A phenylalanine on the target's last helix is the landmark of this site, with both a helix and the tail of a 66-residue minibinder gathered around its ring. The target is a BFN domain-containing protein from Thermogladius, or possibly one domain of it. Every structure and outcome here is computed, and none is measured.

Target sequence: MPIPRLACELEDGRVFYLERVPYDIVLFIKKQNGEAIDDDRERFSDLLASMPEVLEALGRHVKRVLIEEFDEARGVYSAYVEFNDGNVTLRRKMVPSHAIFLALLVGKPIYVRRELVDAQESFYHDH

Starting binder: MKGFEKIKKLKIEFISEEEFVKLVEKLSRLRLKKGKVKPKEGQTEEEFVKEFVEAALTNEDVGPSA

Folding the sequences together gives this model.
Amino acid sequence: MPIPRLACELEDGRVFYLERVPYDIVLFIKKQNGEAIDDDRERFSDLLASMPEVLEALGRHVKRVLIEEFDEARGVYSAYVEFNDGNVTLRRKMVPSHAIFLALLVGKPIYVRRELVDAQESFYHDH
Amino acid sequence: MKGFEKIKKLKIEFISEEEFVKLVEKLSRLRLKKGKVKPKEGQTEEEFVKEFVEAALTNEDVGPSA
Repeated sequence: MPIPRLACELEDGRVFYLERVPYDIVLFIKKQNGEAIDDDRERFSDLLASMPEVLEALGRHVKRVLIEEFDEARGVYSAYVEFNDGNVTLRRKMVPSHAIFLALLVGKPIYVRRELVDAQESFYHDH
Repeated sequence: MKGFEKIKKLKIEFISEEEFVKLVEKLSRLRLKKGKVKPKEGQTEEEFVKEFVEAALTNEDVGPSA
């Protein structure tokens, strides 16, 4: 069974990979690219995408997504979503692909910590 | 943003389960070699690698890191 990965093309020309991303995110991105999905039942992501007032409200609060951490013991990445309501900035630790999905829905920037990109690149070059 | 790279574009790619398992096995052995992780008391390295792979097959957003 194929394993989906997310190839994150960075502004500096490098690519950062997230392996084994949730299939809901895969389907969302495919739909955004105009691909037909052979299922007439909606997913939670489709419902949210159809609610512009909810997305606008989220967009006023969501500021950015930062992929910041790698857990050596589990081999997984973590991201933070930064929220700003004008008075307080909050950070929530999330699975990166889920945070990326939120950023795509509300049109906010996504960043990857440079050390993570460097370390992943070194892994692939180290054979 | 200082110390970060901005994502410009996102693409979906696929690899085989066999390729994923090999990648995760390589990652687990590298982590052991560099001392970033260690087997539990009484656990062999091969038992650790097997558990690491099994966990990776159920986790989301797995990644290699040197």

Mutations are always in the binder. Each mutant is built on and compared with the reference, the best design so far.

## Mutant 1

Met1Leu, Glu5Asp and Lys26Pro bring a predicted loss in affinity. Asp5 adds a salt bridge to target Arg14, but Pro26 gives up target Phe123 and His127 and may distort the binder's first helix. The starting design remains the reference.

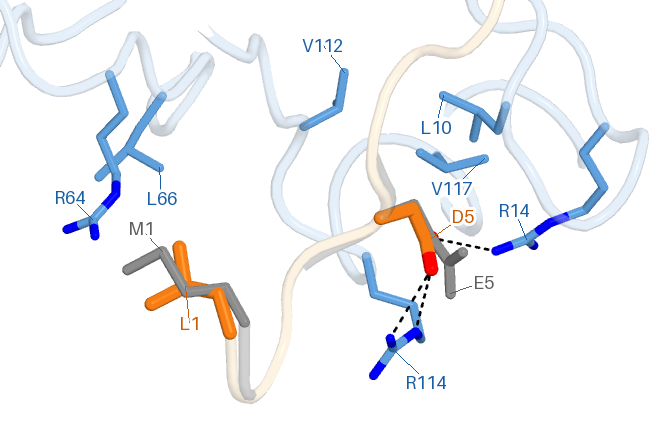
Glu5Asp and Met1Leu near target Arg14, Leu66 and Arg114, with old side chains gray, new ones orange and target residues blue. In every panel, a dashed line is a polar contact in that particular model; the text counts only contacts that most of the models share.

## Mutant 2

Phe4Tyr, Glu5Lys and Ala66Pro are predicted to enhance affinity. On the first strand, Tyr4 adds a hydrogen bond to target Glu68, and Lys5 turns a like-charge encounter with target Asp12 into a salt bridge. These gains may outweigh Pro66's loss of a backbone hydrogen bond to target Ala119. All three mutations are carried forward.

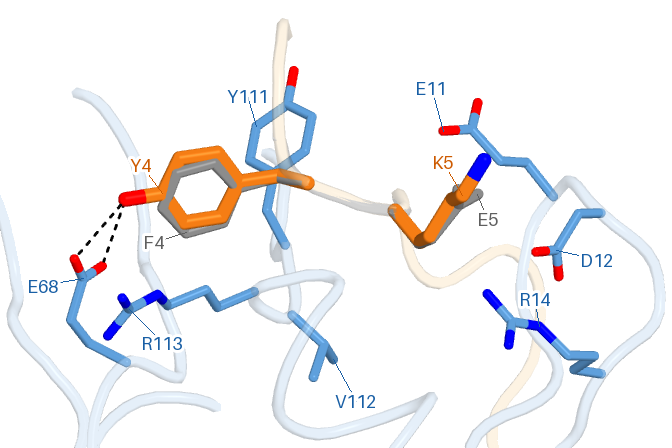
Phe4Tyr and Glu5Lys beside target Asp12, Glu68 and Tyr111.

## Mutant 3

Tyr4Phe, Ser28Ala and Asp61Asn are predicted to be highly detrimental to binding. Phe4 loses the bond to target Glu68, while Asn61, on the third strand, keeps its hydrogen bonds but leaves target Leu18 and Val95. Position 28 has no lasting contact either way. These modest changes do not explain so large a drop.

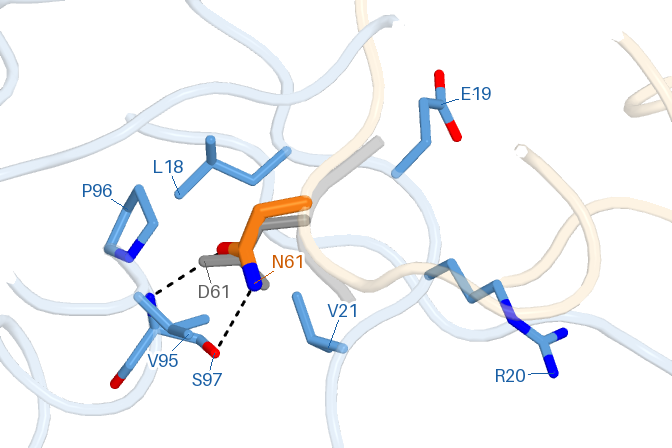
Asp61Asn among target Leu18, Val95, Pro96 and Ser97.

## Mutant 4

With Lys5Pro, Leu10Ala and Ser65Tyr, the binder is expected to rank below the reference. Pro5 forfeits the salt bridge to target Asp12, and the small Ala10 no longer reaches target Cys8 or Leu104. Tyr65's added contacts with target Leu116 and Ala119 apparently cannot compensate.

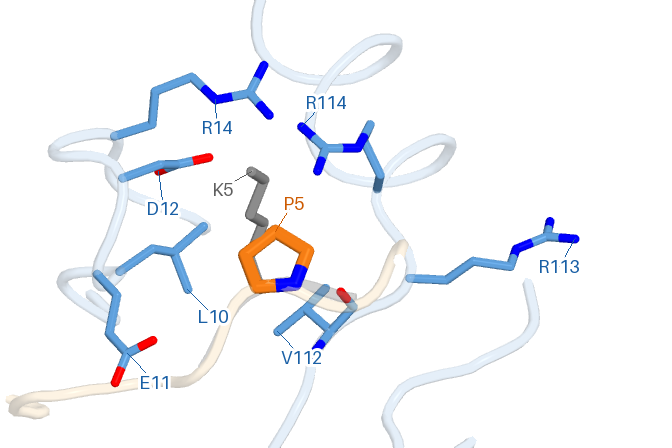
Lys5Pro near target Asp12, Val112 and Arg114.

## Mutant 5

Grafting Lys11Gly, Glu13Phe and Ser65Ala onto the reference leaves its predicted grip about the same. The second strand keeps its backbone bonds to target Ala7 and Arg5, and Ala65 still touches target Phe70. Glu13's salt bridge to Arg5 disappears, suggesting it is dispensable. The reference stands.

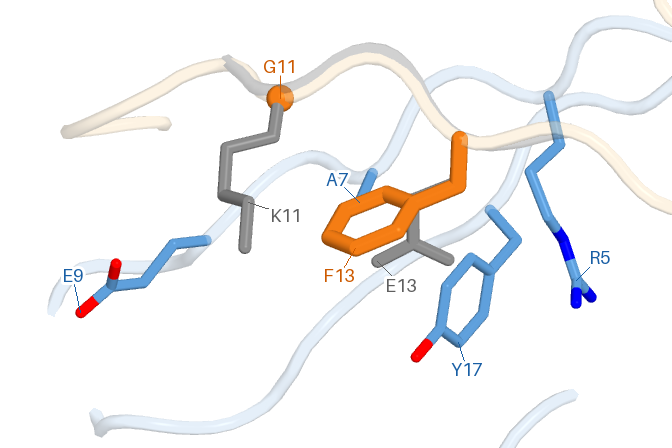
Glu13Phe and Lys11Gly opposite target Arg5, Ala7 and Glu9.

## Mutant 6

The Tyr4Phe, Lys5Tyr and Glu60Asp mutant is modelled to bind about as tightly as the reference. Bonds to target Glu68, Asp12 and His98 vanish, but Tyr5 hydrogen-bonds to target Arg14 and Asp60 pairs with target Arg20. The exchanges may cancel, and none is kept.

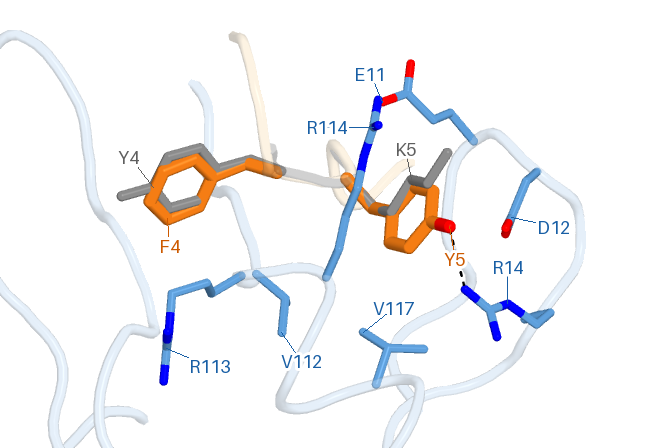
Lys5Tyr and Tyr4Phe beside target Asp12, Arg14 and Arg114.

## Mutant 7

Lys8Ile, Leu23Ala and Leu57Met bring a large predicted loss in affinity. Ile8 adds packing on target Glu9 and Leu10, and Met57 retains the backbone bond to target Arg20. The likelier cause lies in the first helix, where Leu23 rests against target Glu19 and Phe123 but the shorter alanine only grazes the ring.

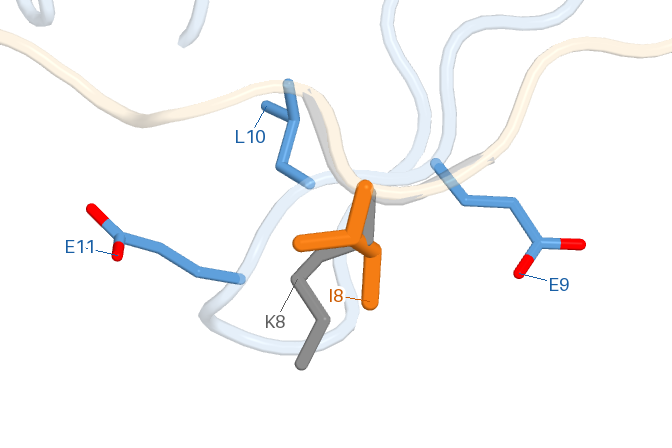
Lys8Ile alongside target Glu9, Leu10 and Glu11.

## Mutant 8

Phe20Met and Arg31His, both in the first helix, are predicted to reduce affinity. His31 gains a bond to the backbone of target Glu72, but Met20 loses target Ile3 and Arg20, keeping only Glu19. A flexible chain probably covers this patch less well than a broad ring.

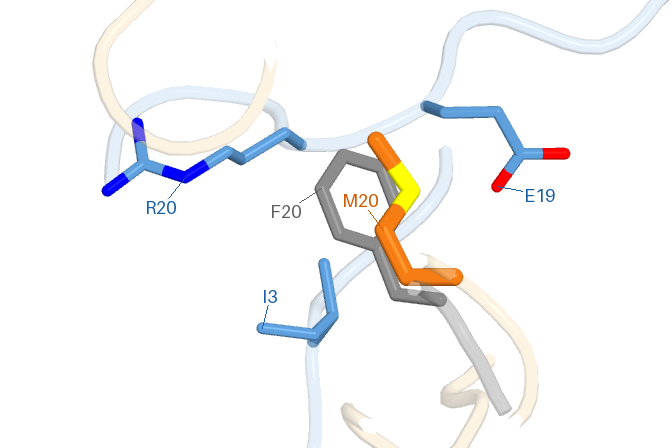
Phe20Met near target Ile3, Glu19 and Arg20.

## Mutant 9

Met1Leu, Leu10His and Lys36Ile are predicted to be severely detrimental to binding. Leu1 leaves target Leu66, and Ile36 cannot form the loop's salt bridge to target Glu72. His10 loses target Cys8 and sets a polar ring against target Leu6 and Leu104, plausibly a poor match. No single cause is isolated.

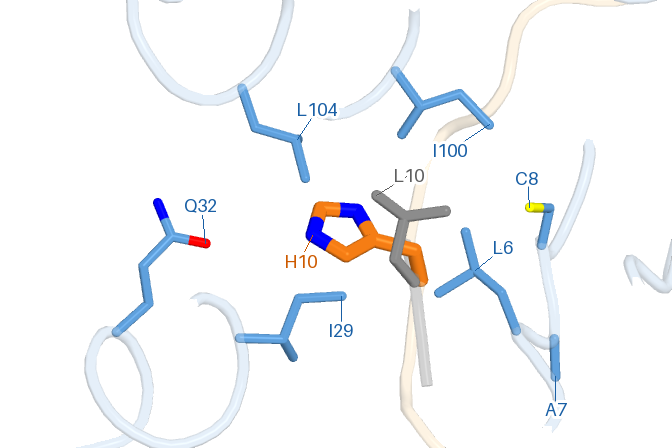
Leu10His among target Leu6, Cys8 and Leu104.

## Mutant 10

With Ser16Gly and Ser65Asn, the binder is expected to rank below the reference. Gly16 loses faint contacts with target Met1 and Ile3, while Asn65 keeps target Phe70 and adds Tyr77. The contacts explain little, though glycine may loosen the end of the second strand.

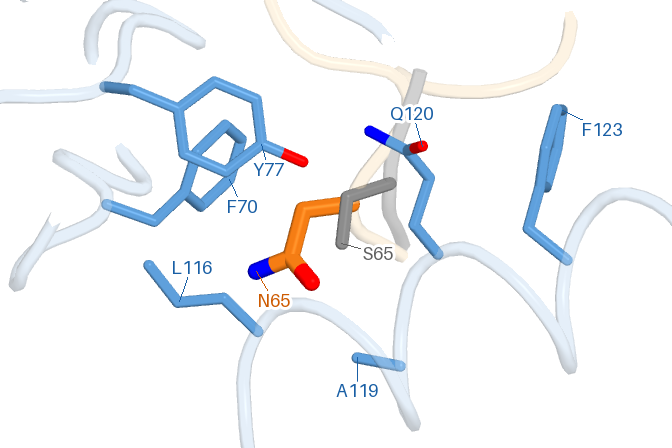
Ser65Asn near target Phe70, Tyr77 and Leu116.

## Mutant 11

Introducing Glu13Gln, Lys36Asp and Asp61Met loosens the predicted grip. Gln13 trades a salt bridge with target Arg5 for a hydrogen bond, and Asp36 brings a like charge to target Glu72. Met61 loses the whole hydrogen-bond network with target Glu19, Arg20, Tyr77 and Ser97, which probably needs a short polar residue.

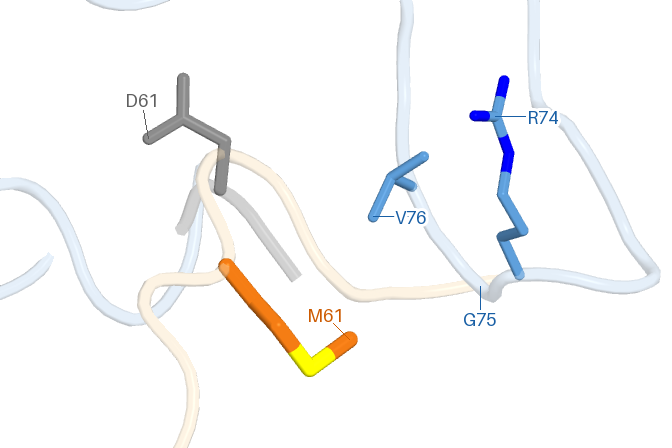
Asp61Met near target Arg74, Gly75 and Val76, with the old binder laid onto the new pose.

## Mutant 12

The Lys9Val and Pro66Glu mutant is modelled to bind more tightly than the reference. Val9, a residue suited to strands, keeps the same contacts with target Glu9. Unlike proline, Glu66 has a backbone NH; it restores the bond to target Ala119 and adds one to the backbone of Phe123, despite the nearby negative charge of target Asp126. Both mutations are carried forward.

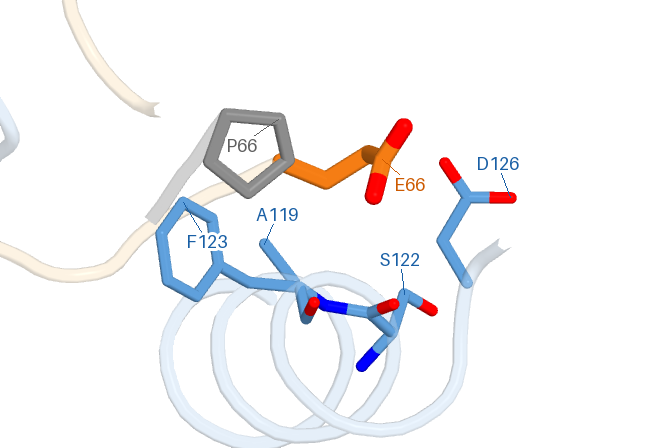
Pro66Glu beside target Ala119, Ser122, Phe123 and Asp126.

## Mutant 13

Glu60Phe and Glu66Pro bring a predicted loss in affinity. Phe60 exchanges a hydrogen bond to target His98 for contact with target Arg20. Pro66 removes the bonds to target Ala119 and Phe123, which may unfasten the tail.

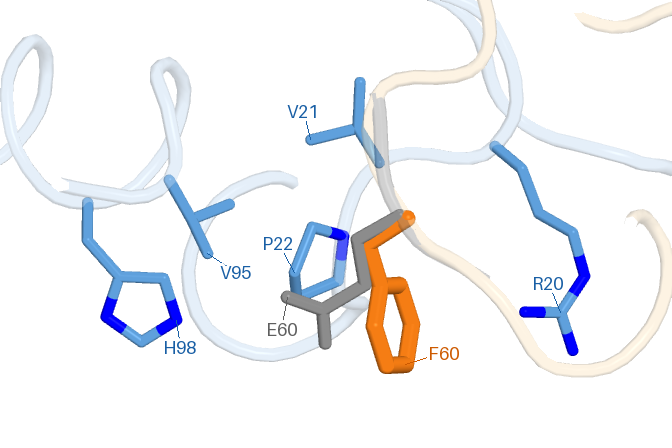
Glu60Phe near target Arg20, Pro22 and His98.

## Mutant 14

Lys26Arg, Glu60Phe and Ser65Tyr are predicted to enhance affinity. Arg26 adds a bond to the backbone of target Asp126 and touches His127. Phe60 again trades target His98 for Arg20, while Tyr65 reaches beyond target Phe70 to Tyr77, Leu116 and Ala119. Both aromatic mutations also occur in losing mutants, so their companions seem to matter. All three are carried forward.

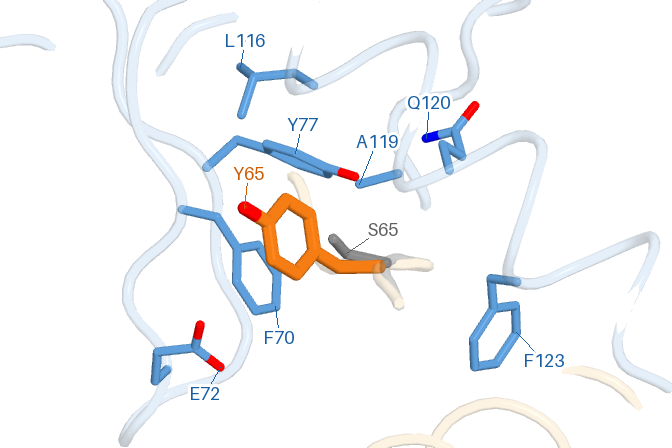
Ser65Tyr among target Phe70, Tyr77, Leu116 and Ala119.

## Mutant 15

Lys11Pro and Glu66Gly are predicted to be roughly neutral for binding. Pro11 loses a backbone bond to target Ala7 and a salt bridge to target Glu9; the contacts do not explain this tolerance. Gly66 keeps only the backbone bond to target Ala119, perhaps the interaction that matters most there. The reference stands.

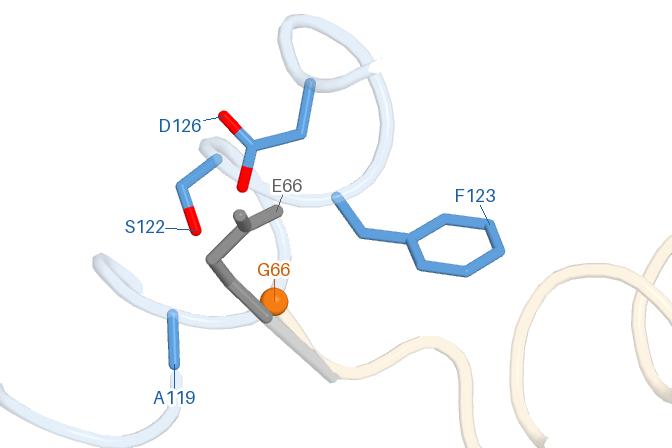
Glu66Gly beside target Ala119, Ser122 and Phe123.

## Mutant 16

With Lys36Ile and Phe60Tyr, the binder is expected to rank far below the reference. Ile36 still touches target Glu72, and Tyr60 adds target Val21 to Arg20 and Pro22, so these contacts offer no clear cause. Lys36Ile appears in two large losses, which casts suspicion on it, but it is never tested alone.

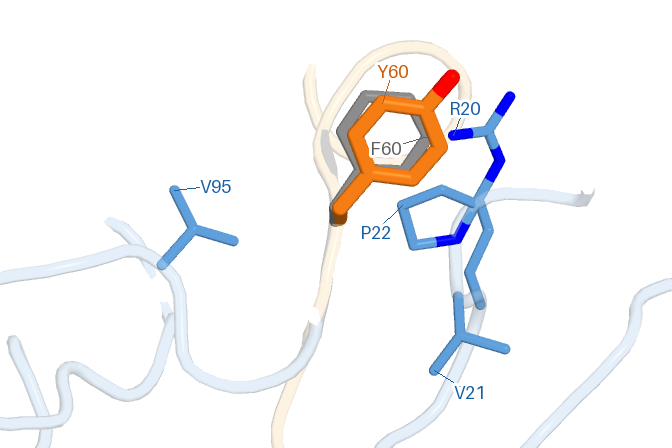
Phe60Tyr near target Arg20, Val21 and Pro22.

## Overall result

Mutant 14 is the best design and is predicted to bind far better than the start. It carries Phe4Tyr, Glu5Lys, Lys9Val, Lys26Arg, Glu60Phe, Ser65Tyr and Ala66Glu.

Final binder: MKGYKKIKVLKIEFISEEEFVKLVERLSRLRLKKGKVKPKEGQTEEEFVKEFVEAALTNFDVGPYE

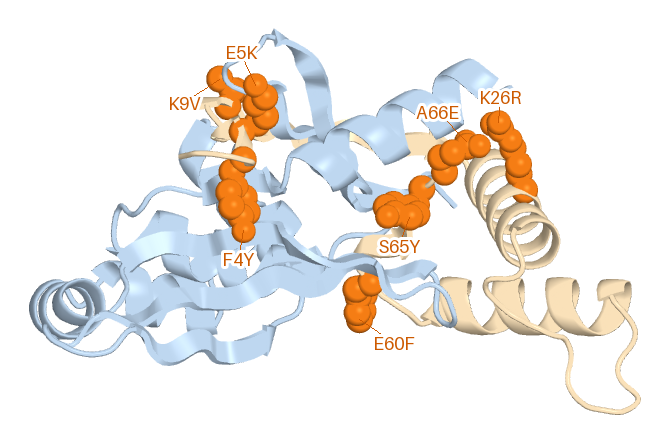
The final complex, with the target pale blue, the binder pale orange and side chains that differ from the start as orange spheres.

Because the mutations come in groups, preferences at single positions are inferred. The predictions favor a binder that pairs its strands with the target's backbone and holds them there with hydrophobic anchors: Leu10 against target Leu6, Cys8 and Leu104, Phe20 against target Ile3, and Leu23 against target Phe123. They also favor Asp61 bonded to target Ser97, a positive residue at 36 near target Glu72, and Arg26 with Tyr65 along the target's last helix, where position 66 does best with a free backbone NH.

Tyr4 and Lys5 suit target Glu68 and Asp12, although alternatives are tolerated there and at positions 11 and 13. The predictions argue against shrinking the anchors or making them polar, replacing Asp61 or Lys36, and placing proline at 5 or 26.